Engineer: The target is cell division protein ZapA from candidate division bacterium WOR-3 4484_18.

Target sequence: MAEIQILEKSYPVDLPEKVARKIESTINDMLEKIKKELDTSIVSDILCYGLINFAYLLIQEEQRRAKAVKRLDSIIAKLESTL

Starting nanobody, numbered sequentially along the chain: DVQLQASGGGSVQAGGSLRLSCVASQNISGAFSVGWYRQVPGSQRERVALILLAIPNYAGSVEGRFTISRDNAKNSIYLQMNNLKPEDSAVYYCRALLRRPYWGQGTQVTVSS

A model of the two together, with the target as the first chain:
């Protein structure tokens, strides 16, 4: 069982080590950037900004995937019309 | 390398308004943060307003009076400054944080009573 350290706490997770390291670095990189950019040590602010930014990035990724699906559909339709 | 050019500073009387502009030489839509800092001689440069990805954040002293915005199509960052006070007088610097911070040359804002 891998462990993830976020701020000053460790959390056991049932994930492969490589995935756990990726999650850990992704979260801590975001939180450290927020701390530095806002020059703040208020944990609740750091966490809330982090959650909002991750949600924003997720929505952006969902939109990119939706556009890619539409582009593939257009290509398929064009190929089918050349029969 | 990214070059930032700030403009829009000047002299106004207290209660007045100014709009600062910052134009980047290349695409900064991927920056983690973009924003404005200011510095009075003899003091450290201080944060005024930032956009962290999608979230604006303001120093308490300017909240409600200043508005930060960006136009990604024009590679531009703006600061609308309303109800200006003499204590807002400073050199204002725009900044974009990509892999490293990039700074503009600064533009002077002077607010007289």
């Amino acid at each position: 069982m891998a462990e993830i350290q976020i701020l000053e706490k460790s959390y056991p997770v049932d994930l492969p080590e490589k995935v756990a390291r990726k999650i850990e670095s992704t979260i801590n990189d975001m939180l450290e950037k927020i701390k530095k950019e806002l020059d703040t040590s208020i944990v609740s602010d750091i966490l809330c900004y982090g959650l909002i930014n991750f949600a924003y990035l997720l929505i952006q990724e969902e939109q990119r995937r939706a556009k890619a699906v539409k582009r593939l559909d257009s290509i398929i339709a064009k190929l089918e019309s050349t029969l | 390398d990214v070059q930032l050019q700030a403009s829009g500073g000047g002299s106004v009387q207290a209660g007045g308004s100014l709009r600062l502009s910052c134009v980047a030489s290349q695409n900064i839509s991927g920056a983690f943060s973009v924003g404005w800092y200011r510095q009075v001689p003899g003091s450290q440069r201080e944060r005024v307003a930032l956009i962290l990805l999608a979230i604006p954040n303001y120093a308490g002293s300017v909240e409600g009076r200043f508005t930060i915005s960006r136009d990604n199509a024009k590679n531009s960052i703006y600061l609308q400054m309303n109800n200006l006070k003499p204590e807002d007088s400073a050199v204002y610097y725009c900044r974009a944080l990509l892999r490293r911070p990039y700074w503009g040359q600064g533009t002077q804002v002077t607010v007289s009573s």

Analyst: The structures and binding outcomes here are all predictions, with no measured affinities behind them.

Engineer: The first mutant is L53I, in the nanobody's CDR2. What does it do?

Analyst: The original leucine lies against target N53, Y56 and L57. With isoleucine, the nanobody is a better predicted binder. It keeps those contacts and reaches target M30, while binder A54 gains a backbone hydrogen bond to target N53. Binder L50 loses its contact with target E37, and binder N57 its hydrogen bond to target Y49. Branching nearer the backbone probably suits this largely hydrophobic patch. This mutant becomes the template, the design on which further substitutions are made.

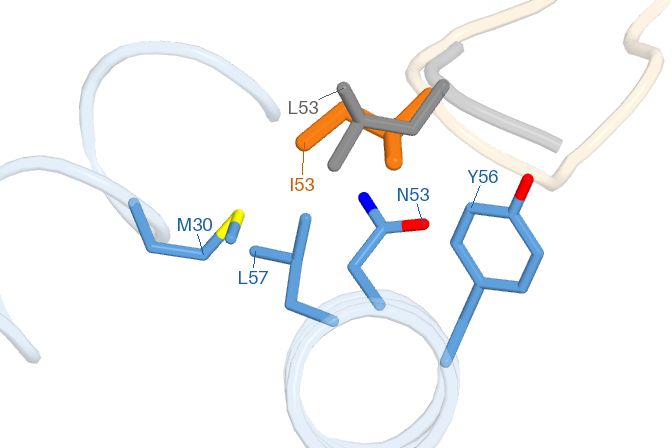
L53I beside target M30, N53, Y56 and L57, with the old side chain gray, the new one orange and target residues blue. Throughout, dashed lines are the polar contacts of just the one model drawn; some don't hold up in repeat predictions, and the text doesn't count them.

Engineer: What about S33A/L52Y/I55F?

Analyst: Binder S33, in CDR1, hydrogen-bonds to target E37. In CDR2, L52 touches target I34 and L38, and I55 meets target Y49, I52 and N53. The combination is predicted to diminish binding sharply, and no reliable complex emerges. Losing the hydroxyl or crowding the interface with aromatic rings could each be responsible.

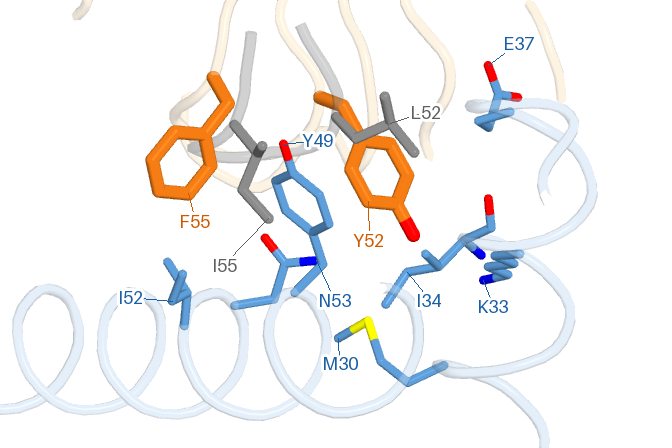
L52Y and I55F with target M30, K33, I34, E37, Y49, I52 and N53.

Engineer: How does N57Y fare, further along CDR2?

Analyst: The asparagine rests against target L38. Tyrosine is predicted to boost binding. It touches the same leucine, so the gain may come from a broad ring covering that nonpolar side chain better than a small amide does. The template now carries L53I/N57Y.

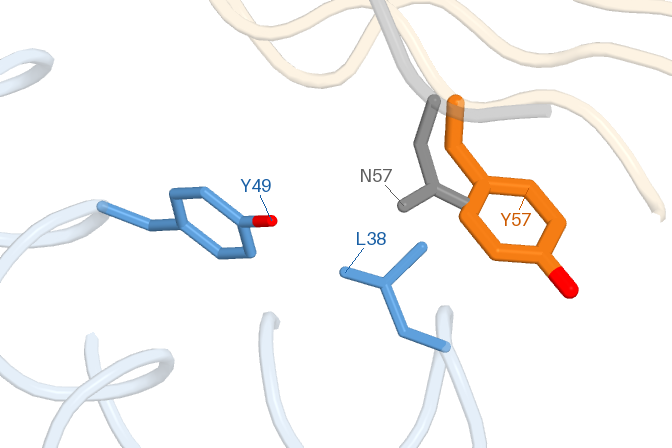
N57Y near target L38 and Y49.

Engineer: Suppose both are reversed and CDR1 is altered too, in G30N/I53L/Y57N?

Analyst: Binder G30 has no lasting contact, I53 sits against target M30, N53, Y56 and L57, and Y57 covers target L38. This is a much poorer predicted binder. Leucine no longer reaches target M30, binder F32 loses target I34, and the backbones of binder L52 and A54 lose their hydrogen bonds to target N53. Some contacts appear, including a hydrogen bond from binder N57 to target Y49, but apparently do not compensate. Undoing both gains probably explains the drop, though G30N, still without steady contact, may contribute.

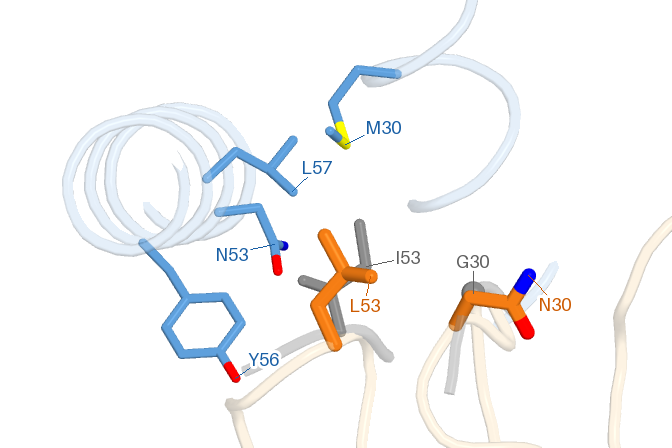
I53L and G30N with target M30, N53, Y56 and L57.

Engineer: What happens with F32Y/L52Q/L97R, which alters every CDR?

Analyst: Binder F32 spreads over target M30, K33, I34 and E37. Binder L52 touches target I34, E37 and L38, and L97 in CDR3 also leans on that glutamate. Predicted binding falls steeply, leaving no trustworthy arrangement to inspect. Each substitution adds polarity to a nonpolar side chain at the interface, a plausible cost that cannot be pinned on any one of them.

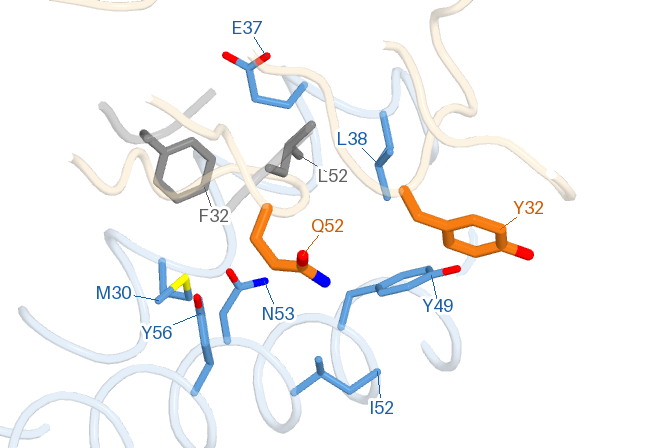
L52Q and F32Y with target M30, E37, L38, Y49, I52, N53 and Y56.

Engineer: And V34L, in CDR1?

Analyst: The valine has no regular partner on the target. Predicted binding is essentially unchanged. Leucine makes no steady contact either, which likely explains the indifference, and the template keeps valine.

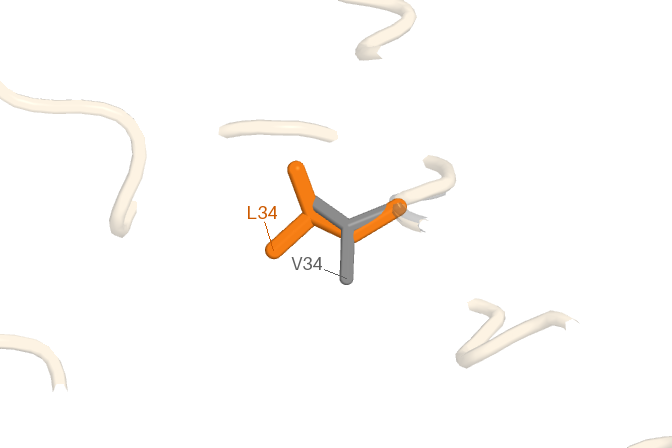
V34L, with no target residue near enough to be drawn.

Engineer: What does adding a hydroxyl through A54S do?

Analyst: Binder A54, in CDR2, nestles against target Y56 and hydrogen-bonds through its backbone to target N53. Serine makes a poorer predicted binder. It still touches the tyrosine, but the backbone bonds from binder positions 52 and 54 to target N53 disappear, as does binder L52's contact with target I34. Framework residue R47 gains a hydrogen bond to the backbone of target L38. Even a small polar addition seems to unsettle how the loop sits.

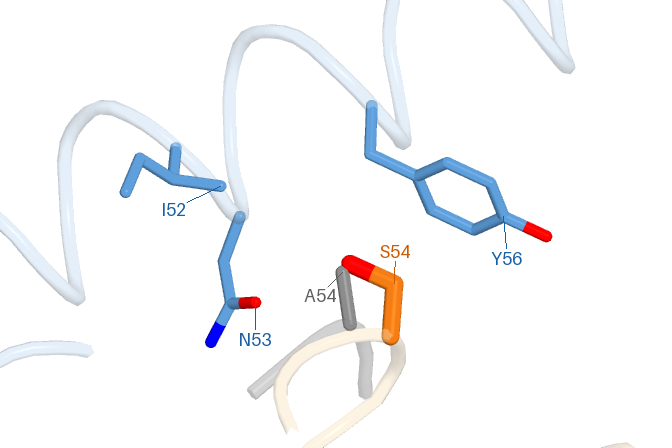
A54S beside target I52, N53 and Y56.

Engineer: How about the isomer swap L52I?

Analyst: Binder L52 touches target I34, E37 and L38, with a backbone hydrogen bond to target N53. The swap is predicted to diminish binding. Isoleucine keeps that bond and the L38 contact, but trades target I34 and E37 for Y49, while binder I55 picks up target N53. Shape appears to matter as well as hydrophobicity, with leucine better placed to reach target I34.

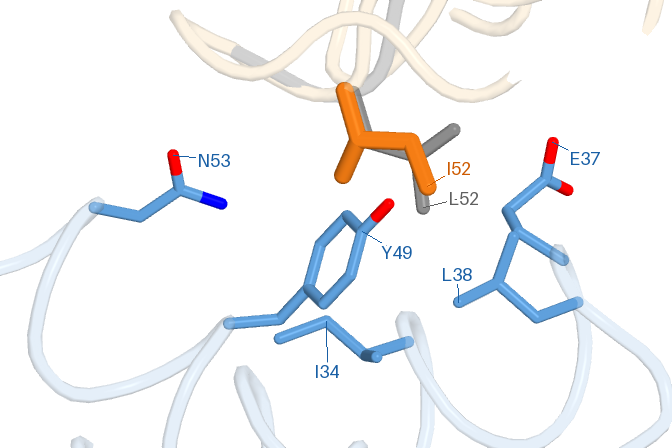
L52I among target I34, E37, L38, Y49 and N53.

Engineer: What comes of F32R/S33P/Y57P?

Analyst: Binder F32 lies along the target helix from M30 to E37, S33 hydrogen-bonds to that glutamate, and Y57 covers target L38. The result is a far poorer predicted binder, with no dependable placement on the target. Both rings and the serine hydroxyl go, and prolines restrict the backbone, so several causes are possible.

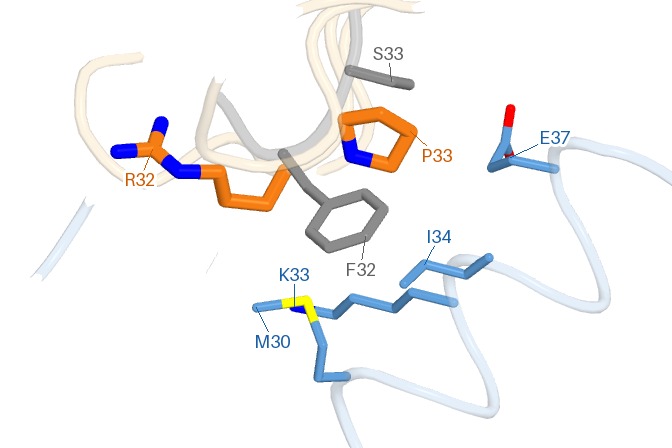
F32R and S33P with target M30, K33, I34 and E37.

Engineer: And R95M alone, in CDR3?

Analyst: The arginine forms a salt bridge with target E37. Replacing it is predicted to diminish binding. Methionine only grazes the glutamate and, though long and flexible, has no charge to pair with it. The lost salt bridge is the likely reason.

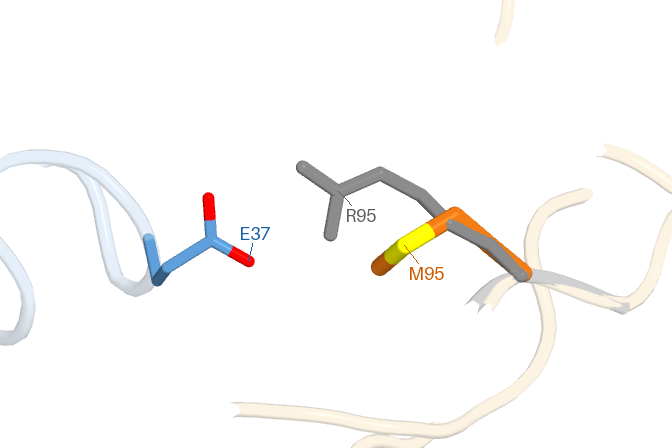
R95M next to target E37.

Engineer: How does CDR2 respond to L52Y/I53Q/I55R?

Analyst: Binder L52 contacts target I34, E37 and L38; I53 contacts target M30, N53, Y56 and L57; and I55 contacts target Y49 and I52. Predicted binding drops heavily, and the complex cannot be modelled with confidence. A bulky ring, an amide and a charge probably make a poor match for a surface that these aliphatic side chains fit, though their separate effects are unknown.

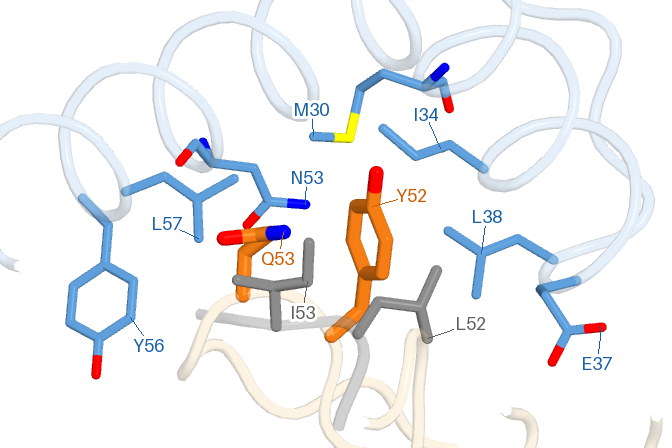
L52Y and I53Q laid onto the earlier design's pose, with target M30, I34, E37, L38, N53, Y56 and L57.

Engineer: What about A54H?

Analyst: This again replaces the alanine that touches target Y56 and bonds to target N53. Histidine gives a much poorer predicted binder. It touches and even hydrogen-bonds to target Y56, but binder positions 52 and 54 lose their backbone bonds to target N53. Binder F32 also loses target I34, and binder I53 loses target M30. Together with serine, this suggests that anything larger or more polar than alanine displaces the loop, at a cost a new hydrogen bond need not repay.

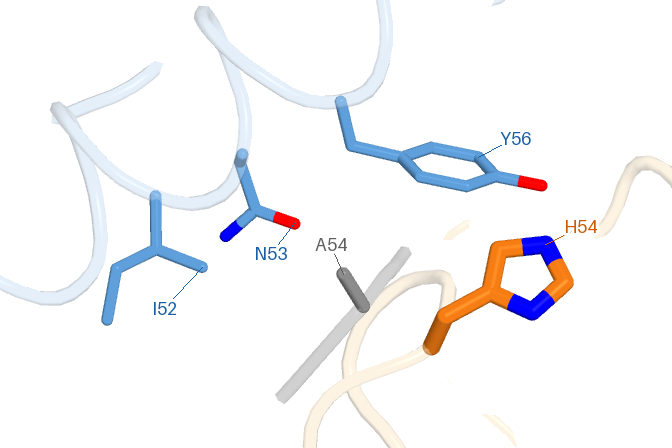
A54H beside target I52, N53 and Y56.

Engineer: Where does I53L/A54D/L97W land?

Analyst: Binder I53 spans the patch around target M30 and L57, A54 adjoins target Y56, and L97 touches target E37. These substitutions are predicted to diminish binding greatly, and yield no credible binding geometry. Leucine undoes an earlier gain and aspartate puts charge at a seemingly tight spot, but the tryptophan may matter too.

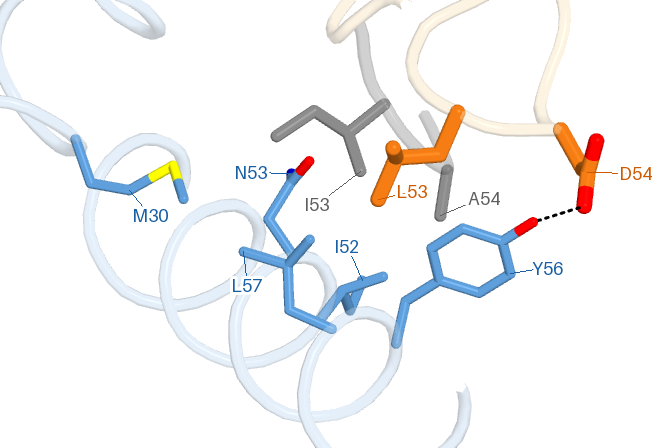
I53L and A54D with target M30, I52, N53, Y56 and L57.

Engineer: And with I53L in different company, as S33D/I53L/L97M?

Analyst: Besides removing that isoleucine, this changes binder S33, which hydrogen-bonds to target E37, and L97, which rests on it. The mutant is a far poorer predicted binder whose position on the target is unresolved. Aspartate could repel the glutamate, although nothing separates that effect from the other substitutions.

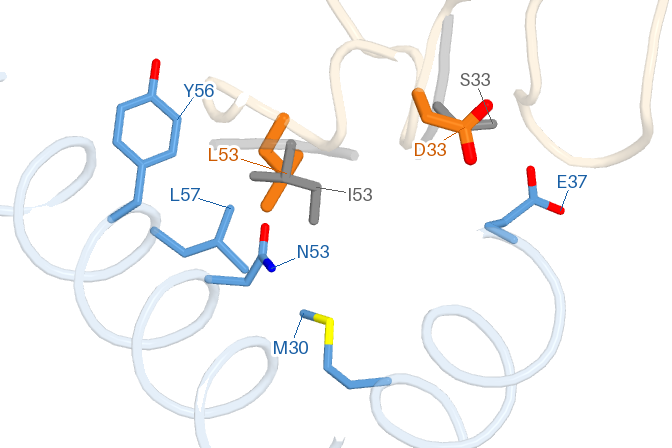
I53L and S33D with target M30, E37, N53, Y56 and L57.

Engineer: What does I55V/P56L/R99E do?

Analyst: Binder I55 lies against target Y49 and I52, while P56 in CDR2 and R99 in CDR3 make no consistent contact. Together they are predicted to boost binding. Valine keeps both partners and adds a backbone hydrogen bond to target N53, although binder L52 loses target E37. Binder L56 and E99 still lack steady contacts. A smaller side chain or the removal of proline may let the loop settle, and the charge reversal could act indirectly, so the credit stays shared. All three join the template.

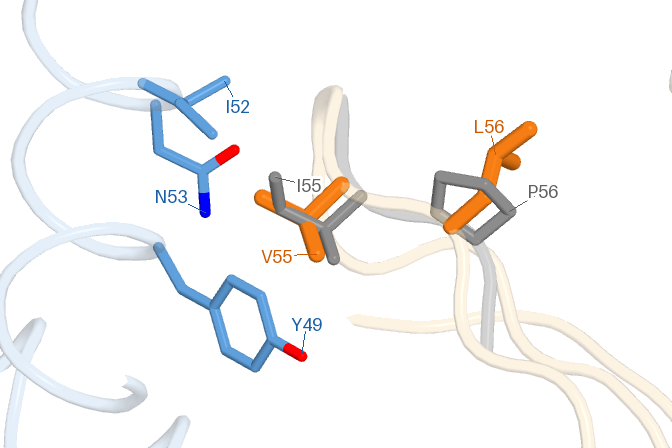
I55V and P56L near target Y49, I52 and N53.

Engineer: From that template, how does F32Y/Y57R/R95T perform?

Analyst: Binder F32 covers target M30, K33, I34 and E37, Y57 meets target L38, and R95 pairs with target E37. Binding is predicted to suffer badly, and no convincing complex forms. Threonine cannot make the salt bridge, which fits the methionine result, but the added hydroxyl and the loss of the ring at 57 may also hurt.

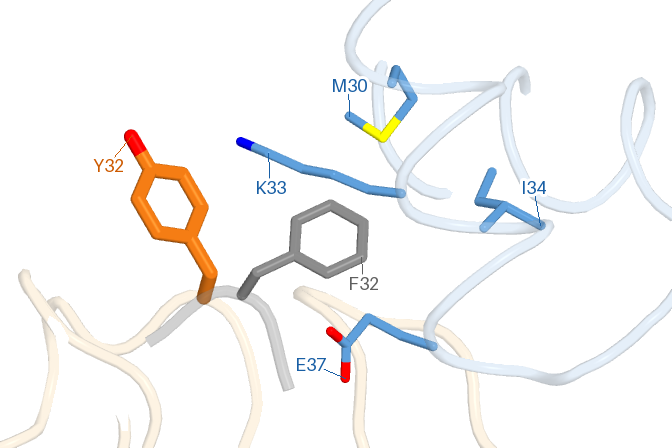
F32Y with target M30, K33, I34 and E37.

Engineer: And L50F/L52Y/Y57Q, all in CDR2?

Analyst: Binder L50 only brushes target E37 and L38, L52 presses on target I34 and L38, and Y57 also touches that leucine. This makes a much poorer predicted binder, with its docking left uncertain. The region around target L38 may be overcrowded or less well covered. Tyrosine at binder 52 recurs in large losses, but never appears alone.

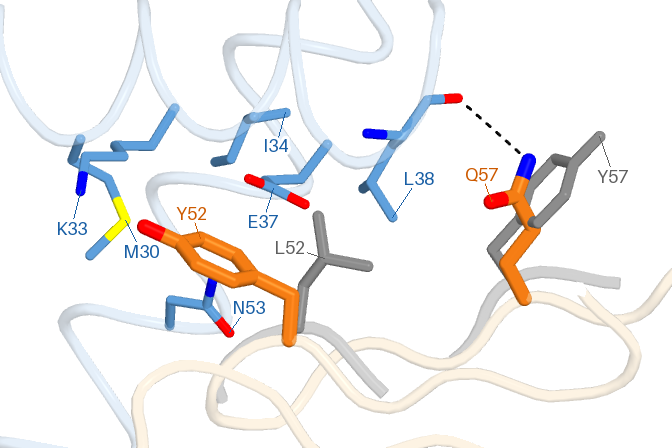
L52Y and Y57Q with target M30, K33, I34, E37, L38 and N53.

Engineer: What about F32M, in CDR1?

Analyst: The phenylalanine reaches across target M30, K33, I34 and E37. Methionine is predicted to diminish binding. Only the contact with target K33 survives, suggesting that a slender hydrophobic chain cannot cover the helix as a flat ring does.

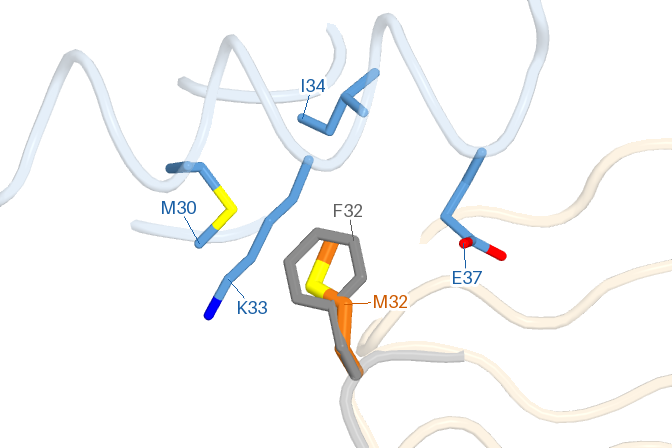
F32M against target M30, K33, I34 and E37.

Engineer: Which design comes out best overall?

Analyst: The template carrying L53I/I55V/P56L/N57Y/R99E. It is a far better predicted binder than the start, and its interface is modelled with moderate confidence.

Final sequence: DVQLQASGGGSVQAGGSLRLSCVASQNISGAFSVGWYRQVPGSQRERVALILIAVLYYAGSVEGRFTISRDNAKNSIYLQMNNLKPEDSAVYYCRALLERPYWGQGTQVTVSS

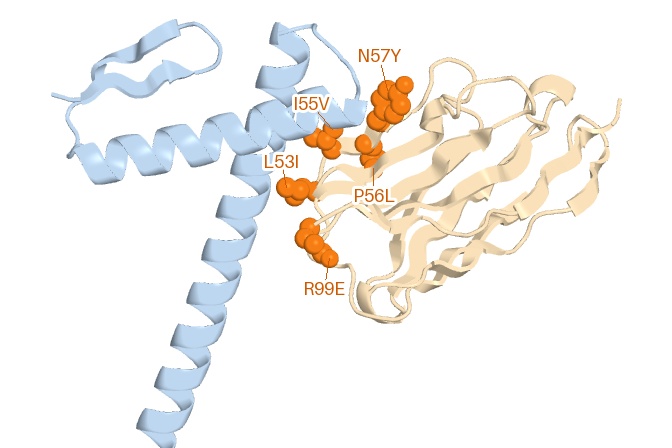
The whole final complex, with the target pale blue, the binder pale orange and side chains that differ from the start as orange spheres.

Engineer: What does this target want from a binder?

Analyst: The predictions favor closely fitted nonpolar side chains on its helices. In the binder, that means phenylalanine at 32 over target M30 and I34, leucine at 52 against target I34 and L38, isoleucine at 53 among target M30, Y56 and L57, and tyrosine at 57 on target L38. Alanine suits binder 54, and valine at 55 fits target Y49 and I52, though it is only tested in combination.

The favored polar contacts center on target N53, which hydrogen-bonds to the CDR2 backbone, and target E37, which pairs with binder R95 and S33. Binder L97 touches that glutamate too, and framework R47, never varied, bonds to its backbone.

The predictions argue against enlarging binder A54, removing the charge at 95 or the ring at 32, and treating leucine and isoleucine as interchangeable. Combinations that bring bulk or charge into binder positions 52 to 55 fare badly too.